# Worked Problems: A Nanobody Against an AAA Family ATPase

The target is an AAA family ATPase, possibly one domain of it; the binder is a 112-residue nanobody.

Target sequence: MIIEEVSPGQKALYELATNANGEPELTISVNDQSITVNLAEKEQDVEVLVDISLGEGGTLIEGIGKWYVATIIIPPRTYHMVDTGQVNENGEPIMVPEADHVNPDNIKLCLWGLPEATVPTEGGSL
Starting design: EVQLVESGGGLVQAGGSLRLSCVASGITIETHIMAWYRQPPGNERDWVATIYRDFTDYADSVKGRFTVSRDNAKNTLYLQMNSLEPEDTATYYCWDLRNSIWGQGTLVTVSS

The two are predicted to dock like this:
């Protein structure tokens, strides 16, 4: 996973993990709030941007809000060809496309500088 | 294929103004995280400003003096610099975060 810092300051915490189905999940945390994004579920045949923001009242949301926290850039799905084990009328192998698994190394996570008011004053620094 | 070309730099006296331009090709800047950086002589590049969608953010040293904007029809990023000070002397770079691509830079010299 490629990490880019958009602006200076304290950043959200992040954790990349694999779920029970073998799919990569990315968790973004600010204070006591978190959002988990299933990267395989978000992947499409086009590039996907997943914005994580602070909404009104400082609630962590997926989408456009008052202040960006993280932007996850998921590249377009890729395919490989698989031999079906069958042949056409000319004796040529019949091949079909199969989607590649999401490769976490190709995901870009952009981390925004958090607003100073978001950082807990009594819980220490994050 | 992706190119960023800065222009509008020059020599200006302290208290003056300049507007920098960054013309992009090979991308549509409307949907990209775009930034301005500057490199003072003999120093590292410093973050100046970022624009993404309708959101903008600035380094403390330039807040209230600099404004980042874009013209989506011209695929051009701007930096309006007002109340320039000698410490603003630097080469200014446009940056596209998504492709990790820099422009060639435009030199701004602020004389006292």
């Amino acid at each position: 996973m490629i990490i880019e810092e958009v602006s200076p300051g304290q950043k959200a915490l992040y954790e990349l993990a694999t779920n029970a189905n073998g799919e990569p999940e990315l968790t973004i945390s600010v204070n006591d709030q978190s959002i988990t994004v299933n990267l395989a579920e978000k992947e499409q045949d086009v590039e996907v941007l997943v914005d994580i923001s602070l909404g009104e009242g400082g609630t962590l949301i997926e989408g456009i809000g008052k202040w960006y926290v993280a932007t996850i850039i998921i590249p377009p799905r890729t395919y490989h060809m698989v031999d079906t084990g069958q042949v056409n009328e000319n004796g040529e192998p019949i091949m079909v496309p199969e989607a590649d698994h999401v490769n976490p190394d190709n995901i870009k996570l952009c981390l925004w500088g958090l607003p100073e008011a978001t950082v807990p004053t009594e819980g220490g620094s994050l | 294929e992706v190119q960023l070309v800065e222009s509008g730099g020059g020599l200006v006296q302290a208290g003056g103004s300049l507007r920098l331009s960054c013309v992009a090709s090979g991308i549509t800047i409307e949907t990209h995280i775009m930034a301005w950086y500057r490199q003072p002589p003999g120093n590292e590049r410093d973050w100046v400003a970022t624009i993404y969608r309708d959101f903008t953010d600035y380094a403390d040293s330039v807040k209230g003096r600099f404004t980042v904007s874009r013209d989506n029809a011209k695929n051009t990023l701007y930096l309006q610099m007002n109340s320039l000070e000698p410490e603003d002397t630097a080469t200014y770079y446009c940056w596209d975060l998504r492709n990790s691509i820099w422009g060639q830079g435009t030199l701004v010299t602020v004389s006292s």

No laboratory measurements lie behind these problems: structures and binding effects alike are computed predictions. Residues are numbered sequentially along each chain.

The target site combines strand residues, including E4, L49, D51, Y68, T71, I73, K108 and C110, with loop residues V6, S7, P8, E47, I64 and W112. It offers greasy patches edged with charge. In the starting design, the binder's I33 (CDR1) and L97 (CDR3) pack on nonpolar target residues. In CDR2, Y52 and R53 engage target D51, while F55 packs on W67, Y68 and W112. In CDR3, R98 pairs with E47, and S100 hydrogen-bonds to E4 and K108.

Each substitution is made on the working design, the best so far.

## 1. W95L

Problem: Does W95L, in CDR3, undermine what the starting design is predicted to do well against the target?

Solution: No, it is predicted to build on it, and L95 enters the working design. W95 only grazes target E4, and L95 makes no steady contact. Nearby, I33 loses V6, and L97 loses E4 and C110. These contacts don't explain the gain.

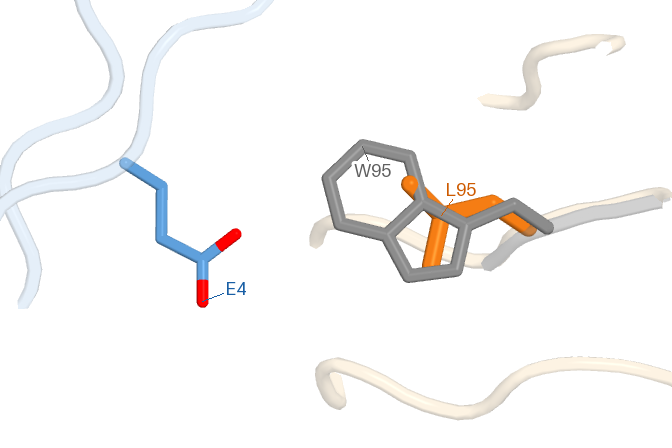
W95L beside target E4, with the old side chain gray, the new one orange and the target blue. Each close-up shows one of several predicted models, with close polar atoms joined by dashes; a bond that most other predictions lack is treated as absent in the text.

## 2. R53W

Problem: Does R53W, in CDR2, leave predicted binding intact?

Solution: Yes, essentially untouched in the prediction; the working design keeps R53. The arginine forms a salt bridge with target D51 and packs on I64. W53 gives up both and just brushes Y68. That looks like a loss on paper, so the contacts leave the near-tie unexplained.

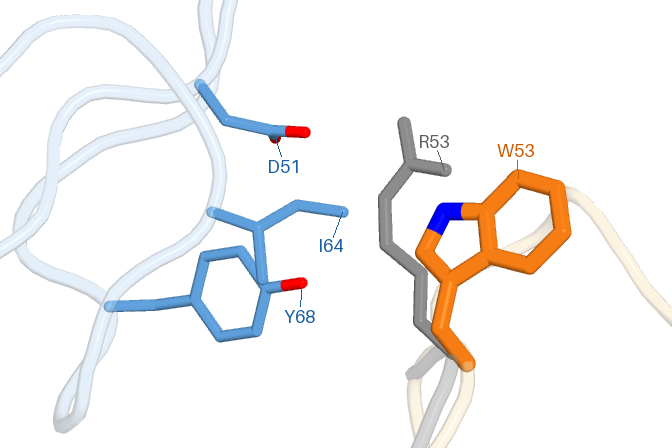
R53W, with target residues D51, I64 and Y68.

## 3. I33L + Y52I

Problem: If it isn't too much trouble, could you let me know whether I33L + Y52I is likely to hurt the interaction with the target?

Solution: Yes, it likely hurts it, with a far worse prediction; the working design stays unchanged. I33 packs on target T71, C110 and W112. Y52, in CDR2, packs on L49, D51, Y68 and W112 and hydrogen-bonds to D51. The variant's placement is too uncertain to read new contacts. Isoleucine's side chain cannot hydrogen-bond to D51, a possible factor, but the pair doesn't show which substitution matters.

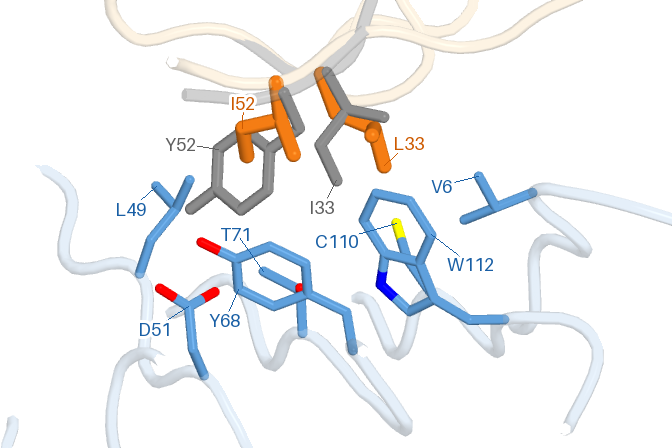
I33L and Y52I laid onto the earlier design's pose, near target residues V6, L49, D51, Y68, T71, C110 and W112.

## 4. Y52L

Problem: Classify the predicted effect of Y52L on binding to the target as increased, decreased or unchanged.

Solution: Decreased, by a large margin in the prediction; Y52 stays. This tests position 52 alone. The tyrosine's packing on target L49, D51, Y68 and W112, and its hydrogen bond to D51, have no reliable replacement in the model. Leucine is nonpolar, so it probably makes a poor partner for the acidic D51.

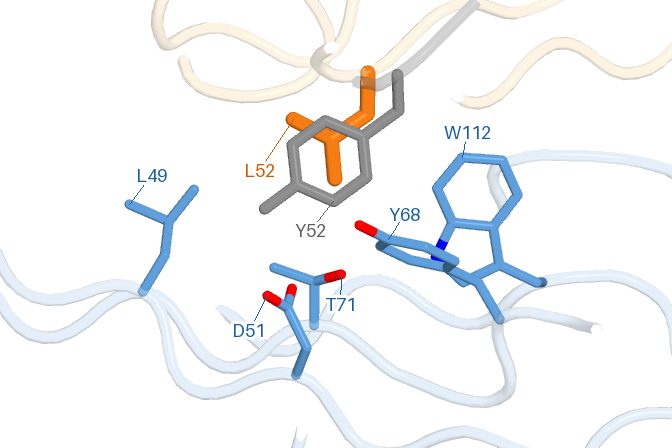
Y52L, with target residues L49, D51, Y68, T71 and W112.

## 5. T50V

Problem: Tell me whether T50V, in CDR2, is predicted to affect how the binder binds the target.

Solution: It seems to: predicted binding improves, and V50 joins L95 in the working design. Both T50 and V50 pack on target V6 and W112. Valine is less polar than threonine, which probably suits these nonpolar neighbors better. The side chain of framework W47 also gains a hydrogen bond to the backbone of V6.

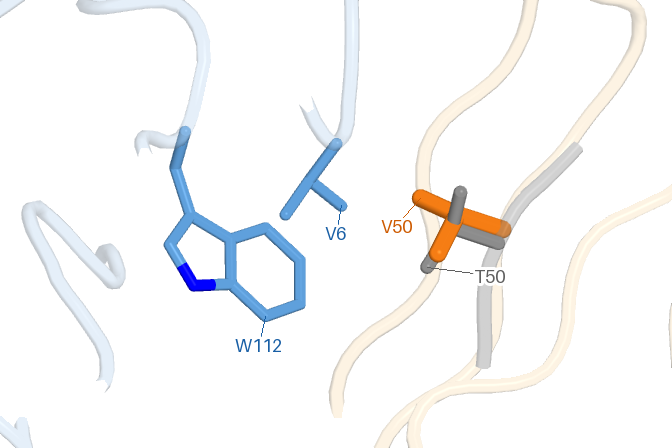
T50V, with target residues V6 and W112.

## 6. Y52R

Problem: Does Y52R undermine what the working design is predicted to do well against the target?

Solution: Yes, it is predicted to undermine it severely, so Y52 remains. R52 replaces the hydrogen bond to target D51 with a salt bridge and still packs on Y68. However, packing on W112 disappears, as does S100's hydrogen bond to E4. Those losses may outweigh the new charge pairing, though the contacts don't settle it.

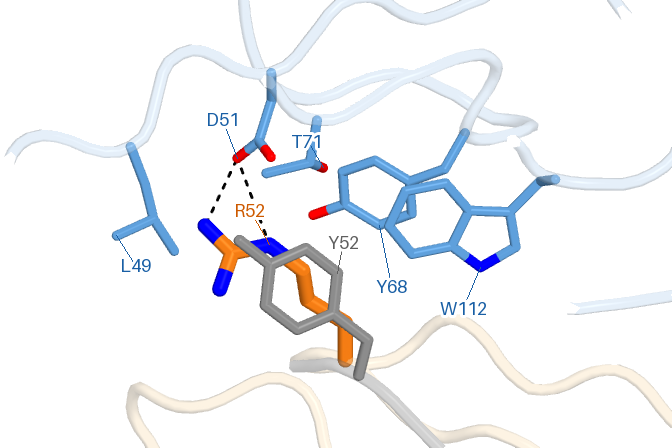
Y52R, with target residues L49, D51, Y68, T71 and W112.

## 7. R98T

Problem: Does R98T, in CDR3, leave predicted binding intact?

Solution: Yes, essentially untouched in the prediction; R98 stays in the working design. The arginine's salt bridge with target E47 and packing on L49 go. T98 keeps the packing on I73 and the backbone hydrogen bond to K108, while L97 gains contact with C110. The kept and gained contacts may offset the lost charge pair.

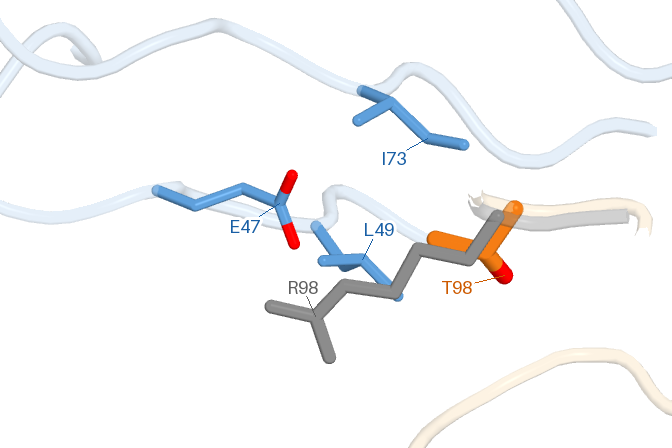
R98T, with target residues E47, L49 and I73.

## 8. R53W

Problem: With V50 now in place, could you let me know, if it isn't too much trouble, whether R53W is likely to hurt the interaction with the target?

Solution: Yes, it likely hurts it, with a far worse prediction; R53 stays. The whole modelled pose shifts, and W53 finds no steady contact. Gone are R53's salt bridge with target D51, packing on I64 and hydrogen bond to Y68. Tryptophan has no positive charge to offer D51, but that was equally true in problem 2, so the different outcome remains unexplained.

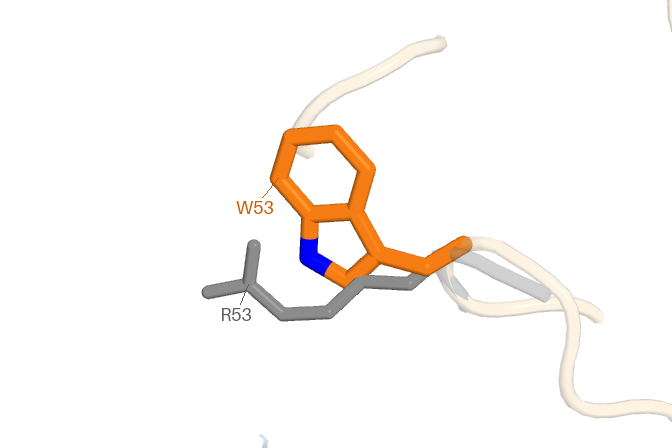
R53W, with the old binder laid onto the new pose and no target residue close enough to be drawn.

## 9. F55R

Problem: Classify the predicted effect of F55R, in CDR2, on binding to the target as increased, decreased or unchanged.

Solution: Decreased, by a large margin in the prediction; F55 stays. R55 still packs on target W67 and Y68, and its side chain hydrogen-bonds to the backbone of K66, but it loses W112. R53 also loses its hydrogen bond to Y68, and D57 its packing on W67. A charged side chain is probably a poor substitute for a nonpolar ring among these aromatic residues.

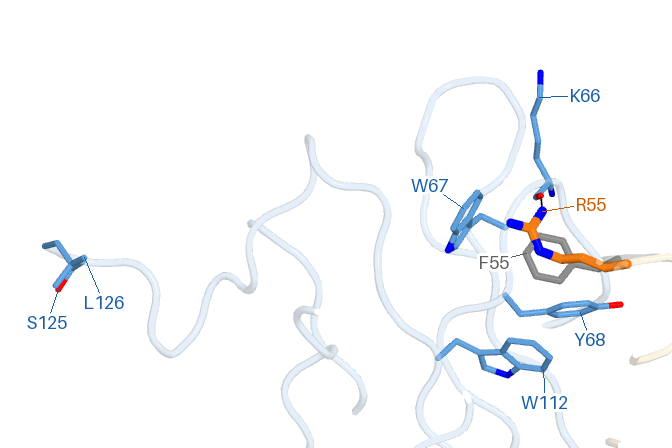
F55R, with target residues K66, W67, Y68, W112, S125 and L126.

## 10. R53D

Problem: Tell me whether R53D is predicted to affect how the binder binds the target.

Solution: It seems to: predicted binding weakens greatly, and R53 is retained. The arginine's salt bridge with target D51, packing on I64 and hydrogen bond to Y68 have no dependable counterpart, because the variant's pose is unreliable. Aspartate reverses the charge, so repulsion from D51 is a likely contributor.

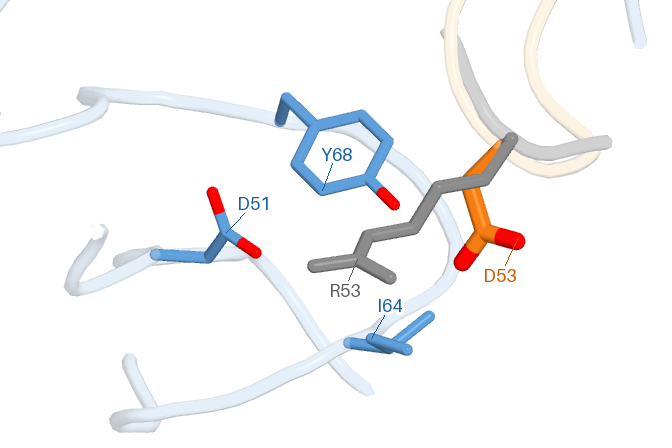
R53D laid onto the earlier design's pose, near target residues D51, I64 and Y68.

## 11. L97Q + S100G

Problem: Does L97Q + S100G, in CDR3, undermine what the working design is predicted to do well against the target?

Solution: Yes, it is predicted to undermine it severely; neither substitution is kept. L97 packs on target V6 and hydrogen-bonds through its backbone to K108, while S100 hydrogen-bonds to E4 and K108. No trustworthy pose shows what replaces them. Glutamine is more polar than leucine and glycine lacks serine's hydroxyl; either change could matter, and their effects cannot be separated.

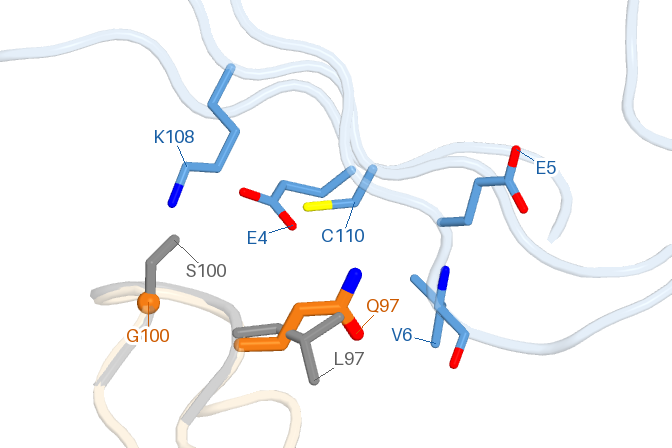
L97Q and S100G laid onto the earlier design's pose, near target residues E4, E5, V6, K108 and C110.

## 12. F55Y + T56H

Problem: Does F55Y + T56H, in CDR2, leave predicted binding intact?

Solution: No, it is predicted to impair binding severely, so F55 and T56 stay. Y55 still packs on target Y68 and W112 but loses W67, as does D57. Neither T56 nor H56 makes steady contact. The added hydroxyl of tyrosine may suit this nonpolar spot less well, but the pairing leaves the cause open.

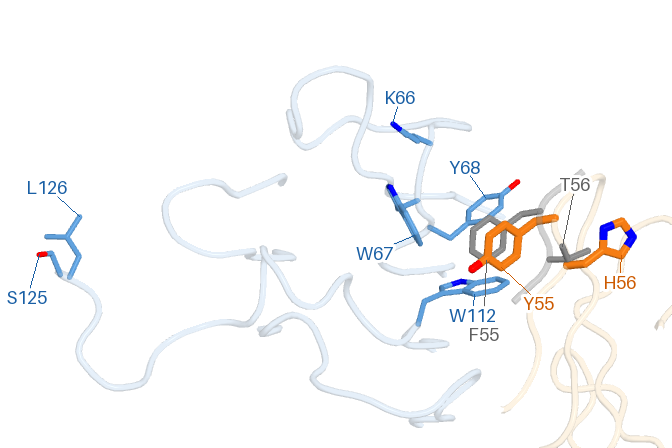
F55Y and T56H, with target residues K66, W67, Y68, W112, S125 and L126.

## 13. R53E

Problem: If it isn't too much trouble, could you let me know whether R53E is likely to hurt the interaction with the target?

Solution: Yes, it likely hurts it, with a far worse prediction; R53 stays. Its salt bridge with target D51, packing on I64 and hydrogen bond to Y68 are again at stake, and the variant has no dependable pose. Glutamate, like aspartate, puts negative charge near D51, so repulsion is the likely problem.

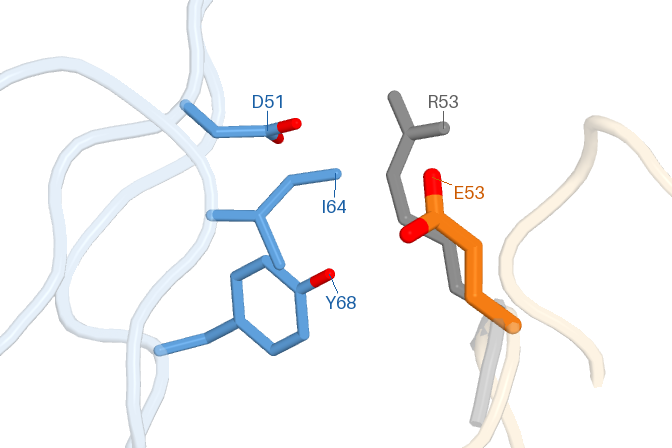
R53E laid onto the earlier design's pose, near target residues D51, I64 and Y68.

## 14. Y52R + R98T

Problem: Classify the predicted effect of Y52R + R98T on binding to the target as increased, decreased or unchanged.

Solution: Increased in the prediction; R52 and T98 join L95 and V50 in the working design. R52 forms a salt bridge with target D51 and packs on Y68 and, unlike in problem 6, W112. T98 gives up the salt bridge with E47 but keeps L49, I73 and the backbone hydrogen bond to K108. L97 gains C110. The retained W112 packing may help R52 here, but the gain belongs to the pair: alone, neither substitution improves the prediction.

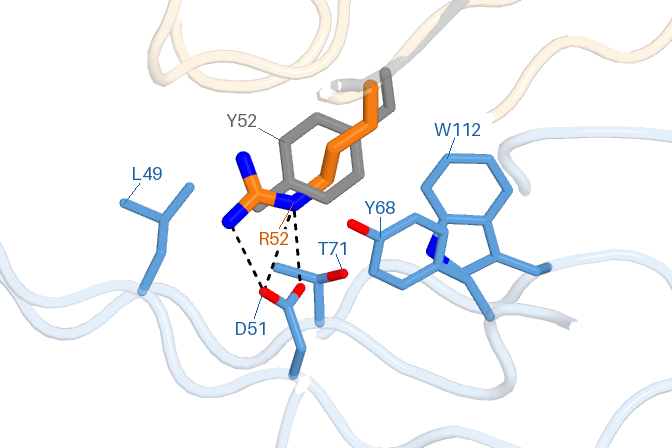
Y52R, with target residues L49, D51, Y68, T71 and W112.

## 15. T98K + N99L

Problem: Tell me whether T98K + N99L, in CDR3, is predicted to affect how the binder binds the target.

Solution: It seems to: predicted binding weakens, and T98 and N99 stay. K98 keeps T98's contacts and adds packing and a salt bridge with target E47. N99 touches E47 and K108 only lightly; L99 merely grazes K108. L97 loses C110, which may contribute, but the contacts don't identify the substitution responsible.

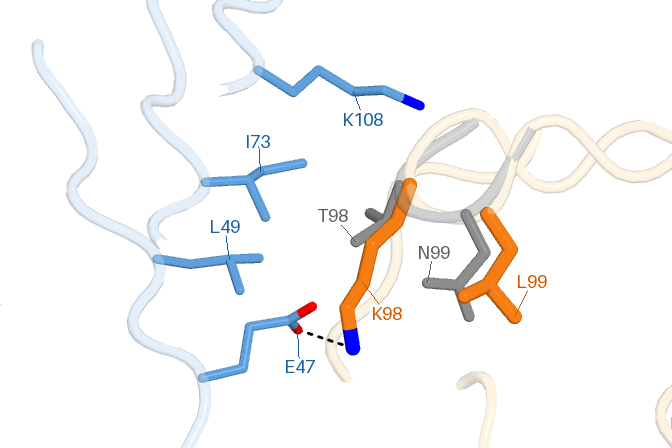
T98K and N99L, with target residues E47, L49, I73 and K108.

## 16. S100K

Problem: Does S100K undermine what the working design is predicted to do well against the target?

Solution: Yes, it is predicted to undermine it severely; S100 stays. The small serine hydrogen-bonds to target E4 and K108, whereas the lysine variant yields no reliable pose. Lysine is larger and positively charged, so crowding or repulsion near K108 is a plausible cause.

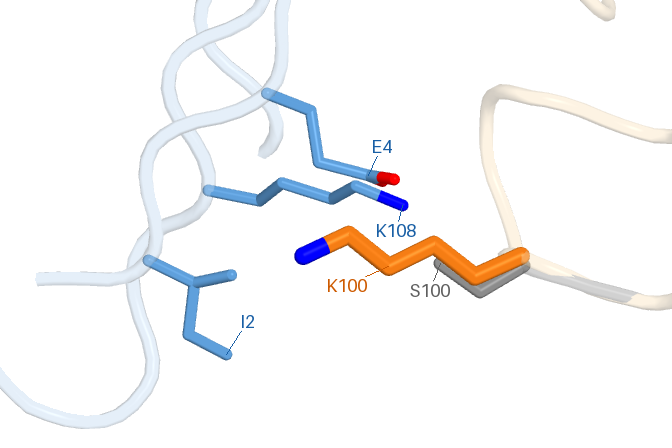
S100K laid onto the earlier design's pose, near target residues I2, E4 and K108.

## 17. F55Y + L97D

Problem: Does F55Y + L97D leave predicted binding intact?

Solution: No, it is predicted to impair binding severely, and both original residues stay. Y55 keeps F55's packing on target W67, Y68 and W112. D97 keeps the backbone hydrogen bond to K108 but loses V6 and C110 and sits close to E4, another negative charge. R53 also loses its hydrogen bond to Y68. Repulsion at E4 is a likely contributor, though F55Y isn't cleared.

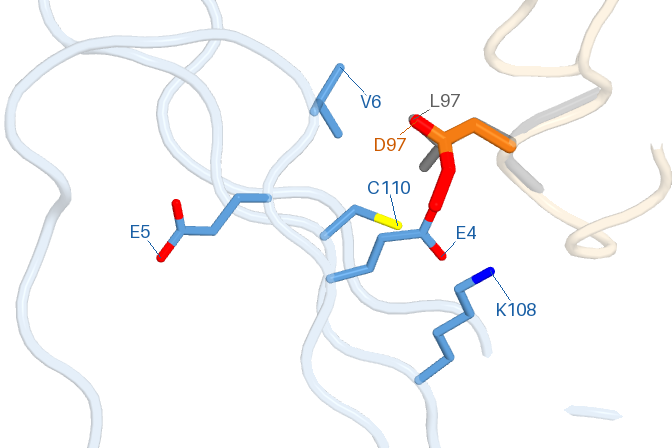
L97D, with target residues E4, E5, V6, K108 and C110.

## 18. I33F

Problem: If it isn't too much trouble, could you let me know whether I33F, in CDR1, is likely to hurt the interaction with the target?

Solution: Yes, it likely hurts it, with a far worse prediction; I33 stays. Isoleucine packs on target V6, T71, C110 and W112, but the variant has no dependable placement. Phenylalanine is also nonpolar, so its greater bulk may be what fits poorly.

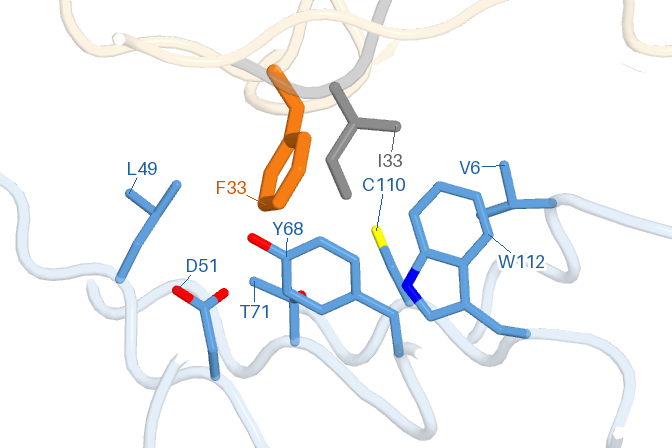
I33F, with target residues V6, L49, D51, Y68, T71, C110 and W112.

## The best design

The best design is the one from problem 14, carrying W95L, T50V, Y52R and R98T. It is predicted to bind far better than the starting design.

Final design: EVQLVESGGGLVQAGGSLRLSCVASGITIETHIMAWYRQPPGNERDWVAVIRRDFTDYADSVKGRFTVSRDNAKNTLYLQMNSLEPEDTATYYCLDLTNSIWGQGTLVTVSS

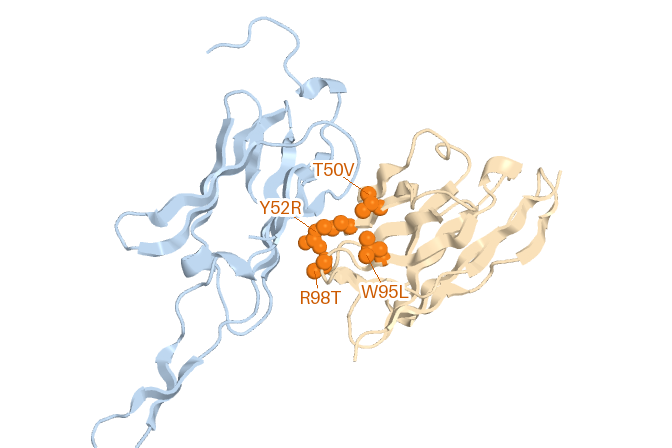
The whole final complex, with the target pale blue, the binder pale orange and the side chains that differ from the start shown as orange spheres.

## What this target wants from a binder

The predictions favor a nonpolar core bordered by matched charges. At position 33, isoleucine is favored against target V6, T71, C110 and W112; phenylalanine fares badly, and leucine was tried only alongside Y52I. Valine at 50 suits V6 and W112. Phenylalanine at 55 serves W67, Y68 and W112; arginine is disfavored, while tyrosine fails only in company, leaving its own effect uncertain.

Target D51 favors positive partners. Arginine at 53 is the safest choice: acids there are strongly disfavored, and tryptophan ranges from neutral to harmful. At 52, leucine is poor, and arginine helps only together with threonine at 98. A salt bridge with E47 from position 98 appears dispensable.

In CDR3, leucine at 97 is favored against V6 and C110, with its backbone reaching K108; polar or acidic replacements failed, though always in pairs. Small, polar serine at 100 suits E4 and K108, and lysine there is best avoided. Leucine at 95 is favored without a clear contact-based reason. Overall, the predictions advise against negative charge near D51 or E4, and against judging a substitution by one new salt bridge alone.